# A nanobody against a Microviridae nonstructural protein

The binder covers a helical face of its target, a nonstructural protein from unclassified Microviridae, along with nearby strand residues and the C-terminal tail. It is a 123-residue nanobody that approaches this surface through CDR2 and CDR3. All structures and outcomes here come from computer prediction, and real binding may differ.

Target sequence: MKLYAIKDKAMGFNSPFGANNNYHAQRMTADSMRDEKSLLSTHPEDYDLYELGEYDTDTGTIKPEVKFMNNLSDFKA

Starting nanobody: QVQLVESGGGLAQAGGSLRLSCAASGRTFSRYYMAWFRQPPGKEREFVAAGDWSEGLLYYADSVKGRFTISRDNAKNTVYLQMNSLKPEDTAVYYCAASRVFLPPRIGLYRYWGQGTQVTVSS

This is the structural model for those sequences.
Amino acid sequence: MKLYAIKDKAMGFNSPFGANNNYHAQRMTADSMRDEKSLLSTHPEDYDLYELGEYDTDTGTIKPEVKFMNNLSDFKA
Amino acid sequence: QVQLVESGGGLAQAGGSLRLSCAASGRTFSRYYMAWFRQPPGKEREFVAAGDWSEGLLYYADSVKGRFTISRDNAKNTVYLQMNSLKPEDTAVYYCAASRVFLPPRIGLYRYWGQGTQVTVSS
Repeated sequence: MKLYAIKDKAMGFNSPFGANNNYHAQRMTADSMRDEKSLLSTHPEDYDLYELGEYDTDTGTIKPEVKFMNNLSDFKA
Repeated sequence: QVQLVESGGGLAQAGGSLRLSCAASGRTFSRYYMAWFRQPPGKEREFVAAGDWSEGLLYYADSVKGRFTISRDNAKNTVYLQMNSLKPEDTAVYYCAASRVFLPPRIGLYRYWGQGTQVTVSS
């Protein structure tokens, strides 16, 4: 399982979430932006999506690997 | 800016094969996900294939699964579409496209497009 988080550029990283791959994480991010009144939707340029690492569900260990993926404006047509 | 140039289109007989190429500018592959779309005569542009090679994820439209293969050569900065077992309904202008997000069927998220290459499959 891979771990991801949305980073508020001013306030830092939000709570991490799990997804199986980058496609699933990007779909979850796009879905979270469907509330047109949310800050993610109205100010997407202020938020970045990051990969944080891998979570081993058998051992409970985390291998950190923080990597920038997208600015949330990338999800607006 | 991203520049995409398709080549390899042409005439084929039903059951035949063609290989399309998409040459991408500079650092396109380090920043963008690549896809193939096509526009059949009189129809809207539709998704064909896309890949995220960093994770080994390949997606295909149902109409082309098992017949078409998307691949990439990073050294040549080129994406390919191998089209086998061609049918007359594969006749279309084929486009290469690039997006910053990997949501393959979402055409509106593809910001850069090639000029297209015509594929015509005769019965």

Residues are numbered sequentially along each chain, not by an antibody scheme. Each step makes substitutions in the reference, the best design so far, and they carry forward only if the variant becomes the new reference.

## Step 1: Y33N+Y59H

Binder Y33 in CDR1 grazes target N22 and Q26, while Y59 in CDR2 rests against target Y23. In terms of binding the target, Y33N+Y59H presumably makes the binder inferior to the reference. The model cannot place the variant reliably. Smaller, more polar side chains may cover the helix less well.

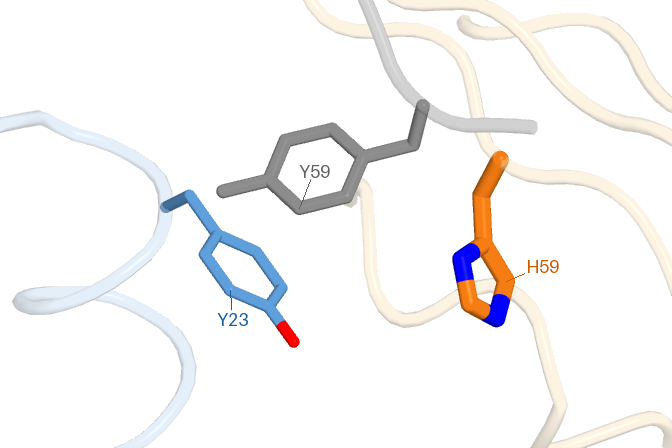
Y59H beside target Y23, with the old side chain in gray, the new one in orange and the target in blue. Dashes in these pictures mark polar contacts in a single prediction; a bond that most other predictions lack is treated as absent in the text.

## Step 2: E55S+L57H+V101Q

In CDR2, E55 forms a salt bridge with target K2, packs against N21 and N22, and hydrogen-bonds to N22, while L57 leans on N21. V101 in CDR3 contacts target D74 and F75. From what the model says, E55S+L57H+V101Q likely diminishes binding greatly. No dependable pose emerges. Serine cannot form the salt bridge, and two nonpolar contacts turn polar, so several losses may combine.

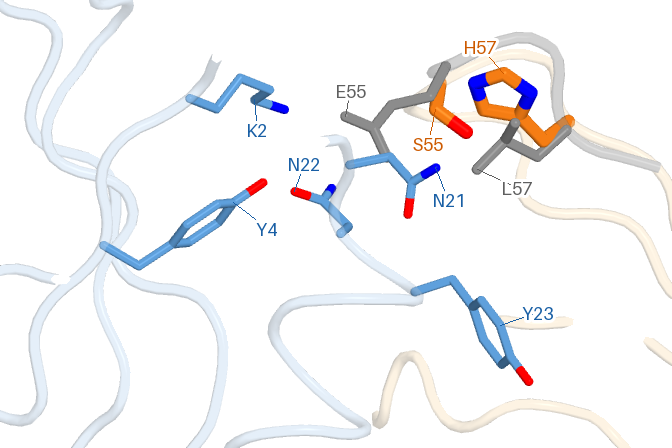
E55S and L57H, overlaid on the reference pose, with target K2, Y4, N21, N22 and Y23.

## Step 3: V101I+P104W

Both positions lie in CDR3, where V101 meets target D74 and F75, and P104 meets target Y23. Following V101I+P104W, the binder is expected to bind less tightly than the reference. Its placement is uncertain. The added bulk may fit poorly, and losing proline could loosen the loop.

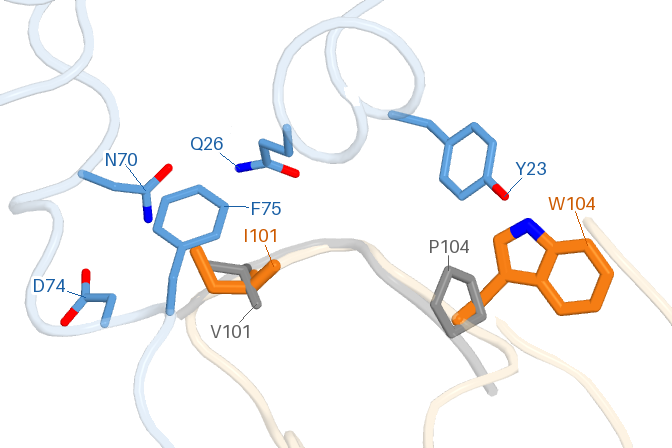
V101I and P104W with target Y23, Q26, N70, D74 and F75.

## Step 4: D52G+R111L

D52 in CDR2 only brushes target N22, and R111 in CDR3 hydrogen-bonds to the backbone of target S73. In simulations, the D52G+R111L variant is predicted to bind less favorably than the reference. The complex has no well-defined arrangement. A leucine side chain cannot donate that hydrogen bond, and glycine may make CDR2 more flexible.

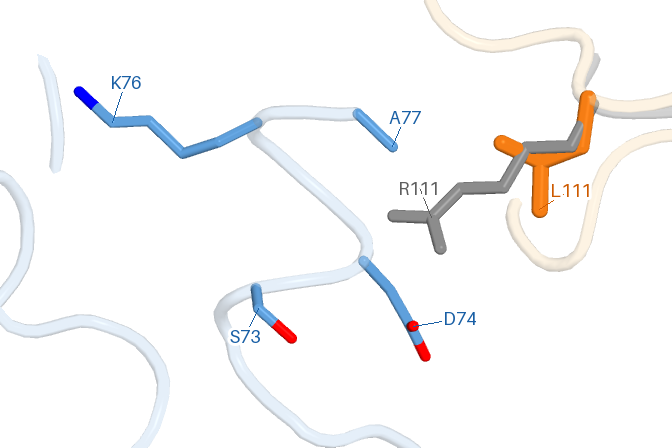
R111L near target S73, D74, K76 and A77.

## Step 5: L57F+P104A

Binder L57 lies against target N21, just before the helix, and P104 against Y23 within it. For binding, L57F+P104A presumably leaves the design inferior to the reference. The model settles on no clear pose. Proline's shape may matter, since both a larger and a smaller replacement accompany a decline, but neither is tested alone.

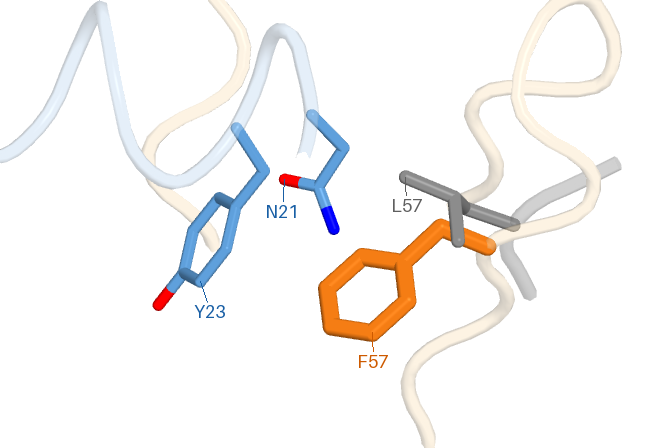
L57F beside target N21 and Y23.

## Step 6: Y33L+E55T+F102R

Binder Y33 skims target N22 and Q26, and E55 engages K2, N21 and N22. F102 in CDR3 packs against target Y23 and hydrogen-bonds through its backbone to Q26. The model suggests that Y33L+E55T+F102R sharply diminishes binding. New contacts cannot be assigned with confidence. Threonine gives up the salt bridge, while arginine brings positive charge to a helix that already carries R27, and either could be costly.

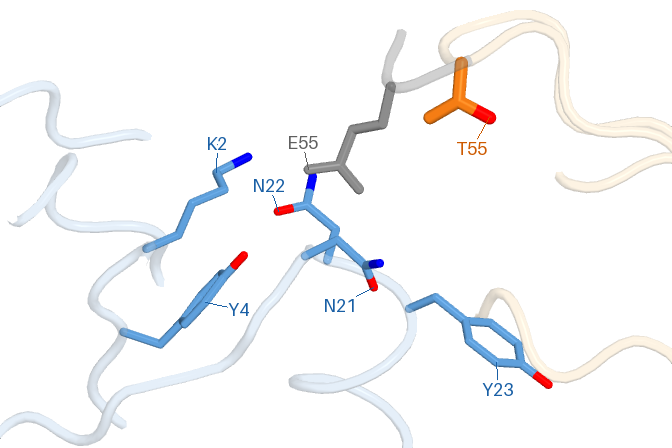
E55T with target K2, Y4, N21, N22 and Y23.

## Step 7: E55D+L103I

Binder E55 reaches target K2 and N22, while L103 in CDR3 nestles among target Y23, Q26, R27 and F75. After E55D+L103I, the binder is predicted to hold the target less tightly than the reference. Even these conservative substitutions leave the pose unresolved. Aspartate keeps the charge with less reach, and isoleucine branches closer to the backbone, so geometry may matter at either site.

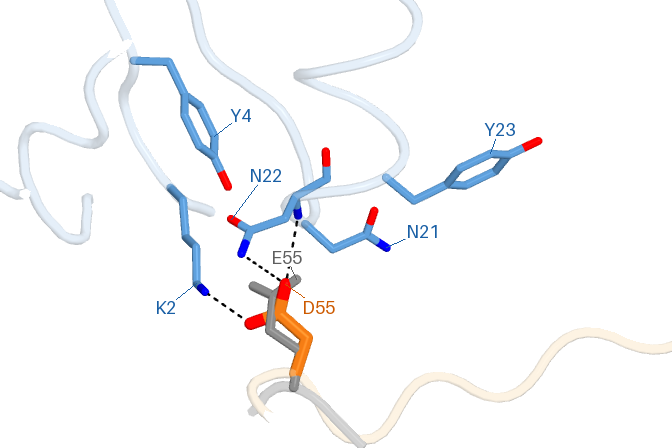
E55D with target K2, Y4, N21, N22 and Y23.

## Step 8: P105D+G108D

In CDR3, P105 has no consistent target contact, and G108 just grazes the target's last residue, A77. In the simulated complex, P105D+G108D is predicted to bind far more favorably than the reference, and it becomes the new reference.

D105 forms a salt bridge with target R27, and D108 packs against A77. Pairing an acid with the helix's arginine is a plausible source of the gain, although the extra contact at the tail may contribute too.

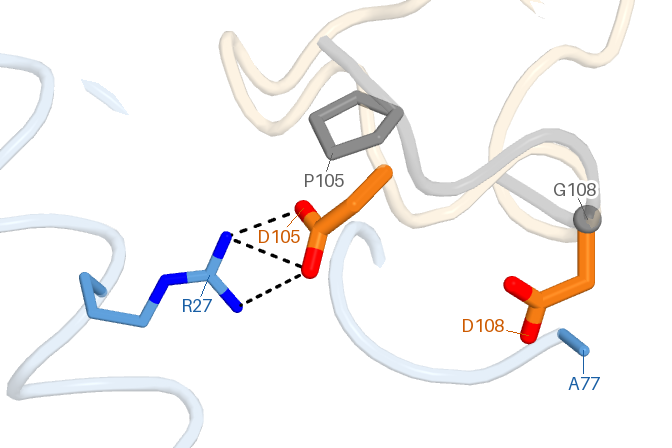
G108D and P105D with target R27 and A77.

## Step 9: D52S+L103I+R106T

Binder D52 lightly touches target N22, and R106 in CDR3 lightly touches F75. L103 sits among target Y23, Q26, R27 and F75. In terms of binding, D52S+L103I+R106T presumably makes the design much inferior to the reference. No trustworthy pose results. L103I now appears in two unfavorable variants, which hints that leucine's shape fits better without proving it.

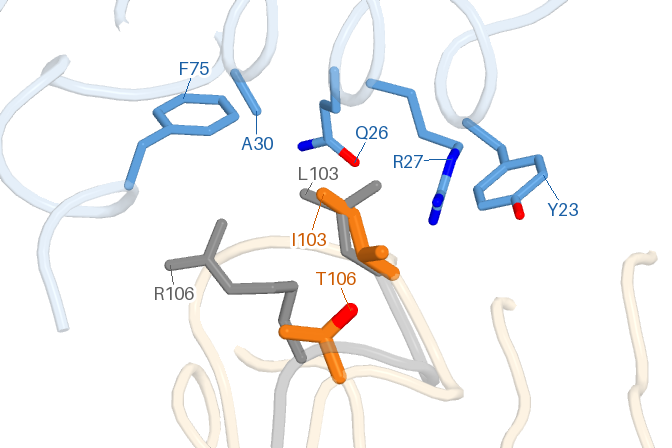
L103I and R106T with target Y23, Q26, R27, A30 and F75.

## Step 10: Y59F+R106K

Binder Y59 packs against target Y23, and R106 makes only glancing contact with F75. According to the model, Y59F+R106K likely enhances binding, and the variant becomes the reference.

F59 keeps the contact with Y23, suggesting that the ring suffices without its hydroxyl. However, K106 sits near the similarly charged target R27, and binder P104 loses its packing on Y23. These contacts do not explain the gain.

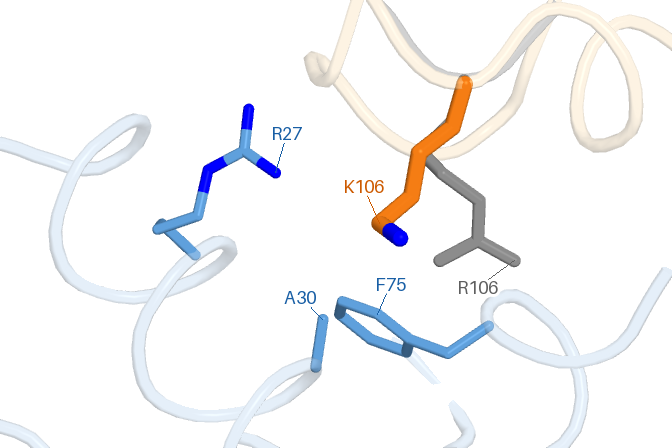
R106K near target R27, A30 and F75.

## Step 11: S54D+F102I

S54 in CDR2 makes no lasting target contact. Binder F102 packs against target Y23, with a backbone hydrogen bond to Q26. Following S54D+F102I, the binder is expected to bind less tightly than the reference.

I102 preserves both interactions, D54 finds no partner, and binder L103 loses contact with target F75. The cause is unclear, though a third acid beside binder D52 and E55 could be unfavorable.

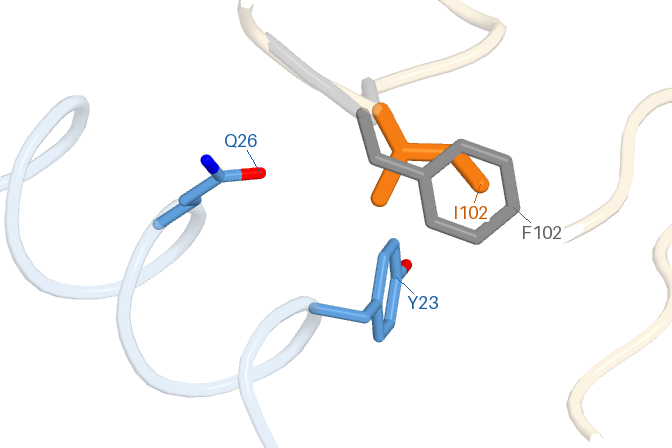
F102I beside target Y23 and Q26.

## Step 12: Y33H+E55D+L109F

Binder Y33 brushes target Q26, E55 engages K2, N21 and N22, and L109 in CDR3 lies against F75 and K76. In simulations, Y33H+E55D+L109F is computed to bind far less favorably than the reference. The model offers no reliable placement. Shortening E55 again accompanies a decline, though a phenylalanine crowding the target's tail could also be responsible.

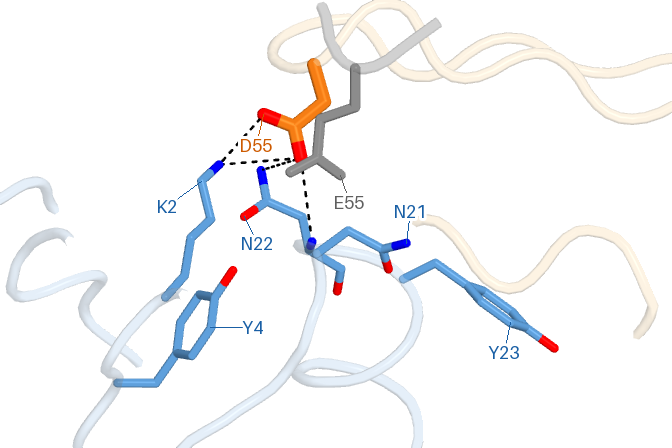
E55D among target K2, Y4, N21, N22 and Y23.

## Step 13: T28G+F59Y+F102I

T28 in CDR1 has no regular target contact. Binder F59 and F102 both rest on target Y23, and the backbone of F102 bonds to Q26. As a binder, T28G+F59Y+F102I is presumably superior to the reference, which it replaces.

G28 stays clear of the target, while the restored Y59 and I102 keep their predecessors' contacts. Binder D52 and E55 each gain a hydrogen bond to target N22, and the R100 backbone gains one to Q26. These may reflect better seating on the helix. L103 again loses target F75, so that loss alone is unlikely to explain step 11. With F102I in both variants, no single substitution can be credited.

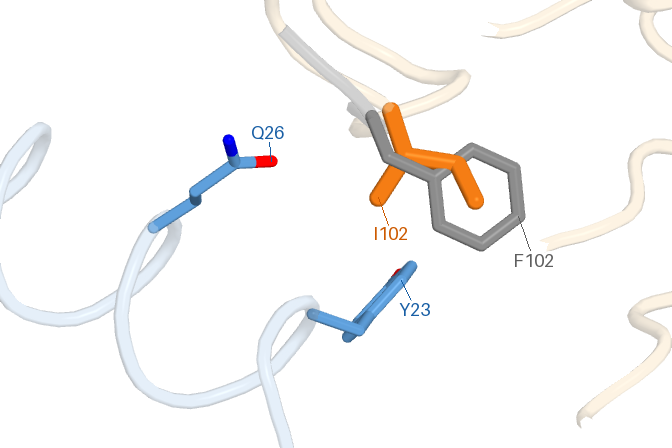
F102I with target Y23 and Q26.

## Step 14: Y59T+R100G

Binder Y59 rests on target Y23. R100 in CDR3 packs against and forms a salt bridge with target D74, and hydrogen-bonds to the M69 backbone. Its own backbone bonds to target Q26 and N70. From what the model says, Y59T+R100G likely diminishes binding severely.

T59 has no steady hold on the target, and G100 retains only the bonds to Q26 and N70. Losing both the ring and the arginine's interactions probably accounts for the drop.

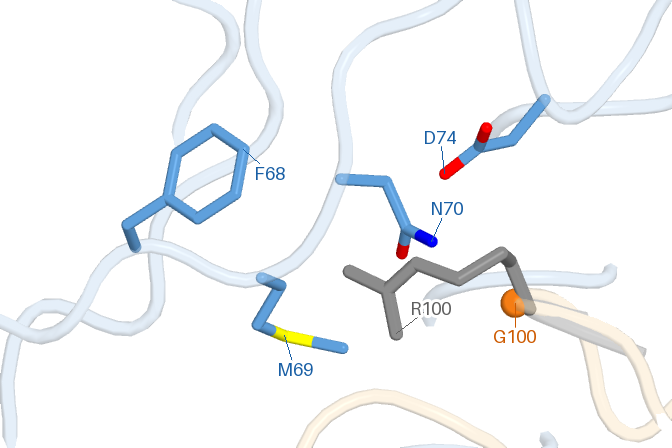
R100G with target F68, M69, N70 and D74.

## Step 15: R31P+Y33L+P104E

In CDR1, R31 has no stable target contact and Y33 grazes target N22 and Q26. Binder P104 packs against target Y23. After R31P+Y33L+P104E, the binder is predicted to bind much less tightly than the reference. Its position on the target is uncertain. Glutamate may replace proline poorly against an aromatic ring, and the new proline could distort CDR1.

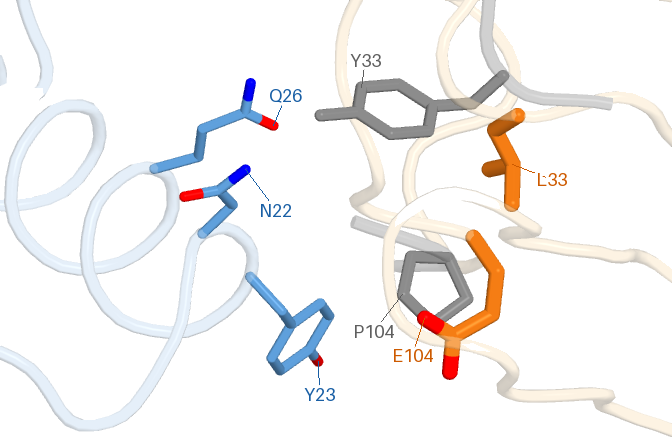
P104E and Y33L with target N22, Y23 and Q26.

## Step 16: I102S+L103F

Binder I102 packs against target Y23 and bonds through its backbone to Q26, while L103 contacts Y23, Q26 and R27. In the modelled complex, I102S+L103F binds far less favorably than the reference.

S102 makes backbone hydrogen bonds to target Q26 and R27, and F103 touches Q26, R27, A30 and F75, but neither packs against Y23. Binder L57 shifts from target N21 to Y23, D52 loses its bond to N22, and R100 loses its bond to Q26. The new contacts apparently cannot make up for the lost packing and the disturbance nearby.

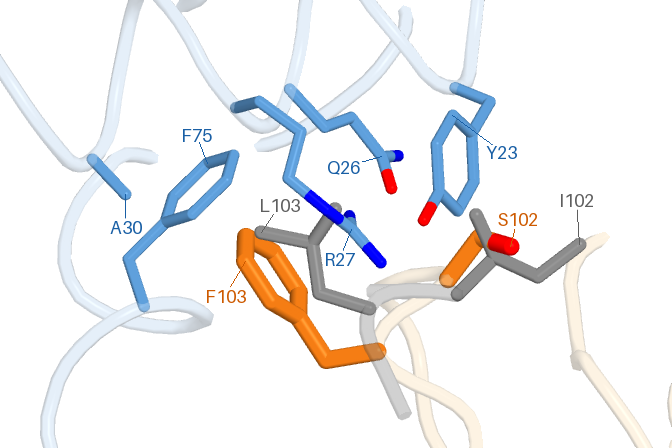
L103F and I102S with target Y23, Q26, R27, A30 and F75.

## Step 17: Y33F+R100Q

Binder Y33 skims target N22 and Q26. R100 pairs with target D74 and hydrogen-bonds to Q26, M69 and N70. In terms of binding the target, Y33F+R100Q presumably makes the binder inferior to the reference.

F33 still grazes Q26. Q100 keeps the backbone bonds to Q26 and N70 and the packing against D74, but loses the salt bridge and the bond to M69. Together with step 14, this suggests that arginine's charged tip matters.

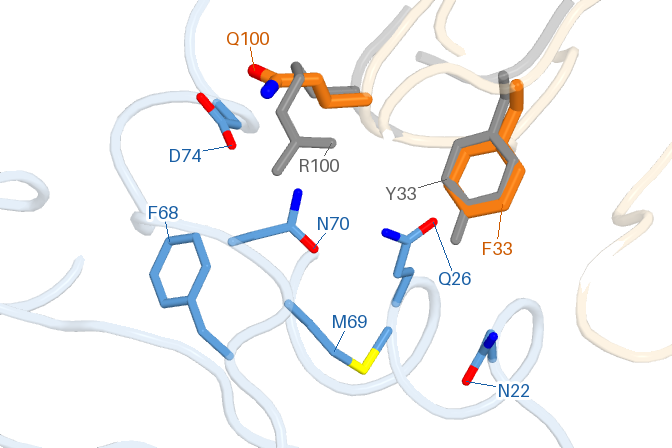
R100Q and Y33F with target N22, Q26, F68, M69, N70 and D74.

## Step 18: D105A+L109D

Binder D105 forms the salt bridge with target R27, and L109 lies along target F75, K76 and A77. The model indicates that D105A+L109D greatly diminishes binding. No convincing pose is found. Alanine cannot pair with R27, and aspartate puts a charge where leucine covered an aromatic ring, so both may contribute.

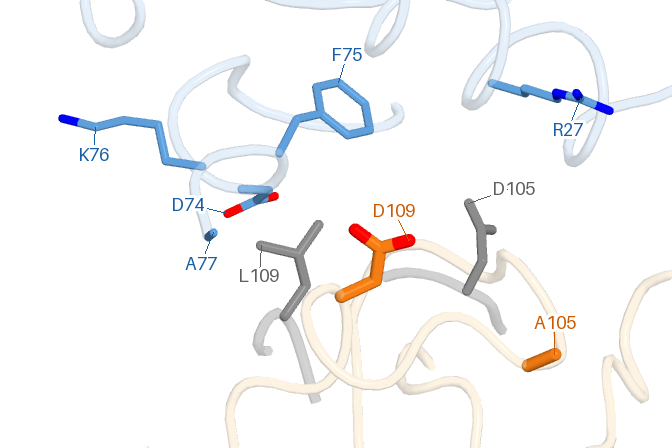
L109D and D105A with target R27, D74, F75, K76 and A77.

## The resulting design

The best design is the reference from step 13, which differs from the start by T28G+F102I+P105D+R106K+G108D. It is predicted to bind far better than the starting nanobody, with a confidently modelled interface.

Final nanobody: QVQLVESGGGLAQAGGSLRLSCAASGRGFSRYYMAWFRQPPGKEREFVAAGDWSEGLLYYADSVKGRFTISRDNAKNTVYLQMNSLKPEDTAVYYCAASRVILPDKIDLYRYWGQGTQVTVSS

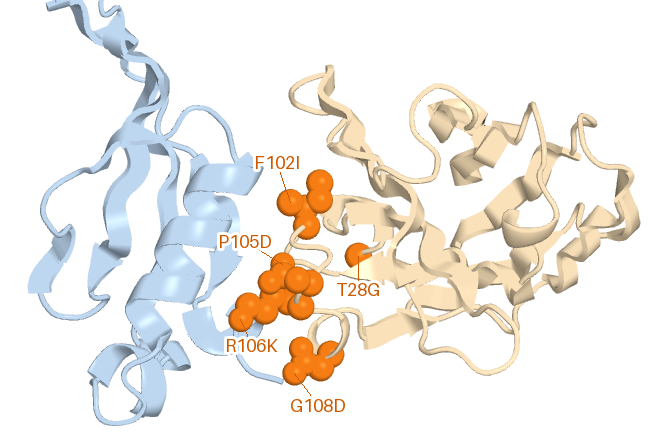
The whole final complex, with the target in pale blue, the binder in pale orange and side chains that differ from the start as orange spheres.

## What this target wants

The predictions favor nonpolar cover for the helix around target Y23, though every substitution is tested in combination, so preferences at single positions are inferences. The binder supplies that cover with tyrosine or phenylalanine at 59, phenylalanine or isoleucine at 102, leucine at 103 and proline at 104. V101 and L109 cover target F75, and L57 rests against N21.

Around this packing, the predictions favor three charge pairs: binder E55 with target K2, R100 with D74, and D105 with R27. Binder D52 and E55 add hydrogen bonds to target N22, and R111 bonds to the backbone near the target's C-terminus.

The modelled results argue against shortening E55, removing the charge at 100 or 105, and placing polar side chains at the nonpolar contacts. They also counsel caution in reshaping L103 or P104, or in replacing Y33, whose contact is light but whose every replacement occurs in a variant predicted to bind less well.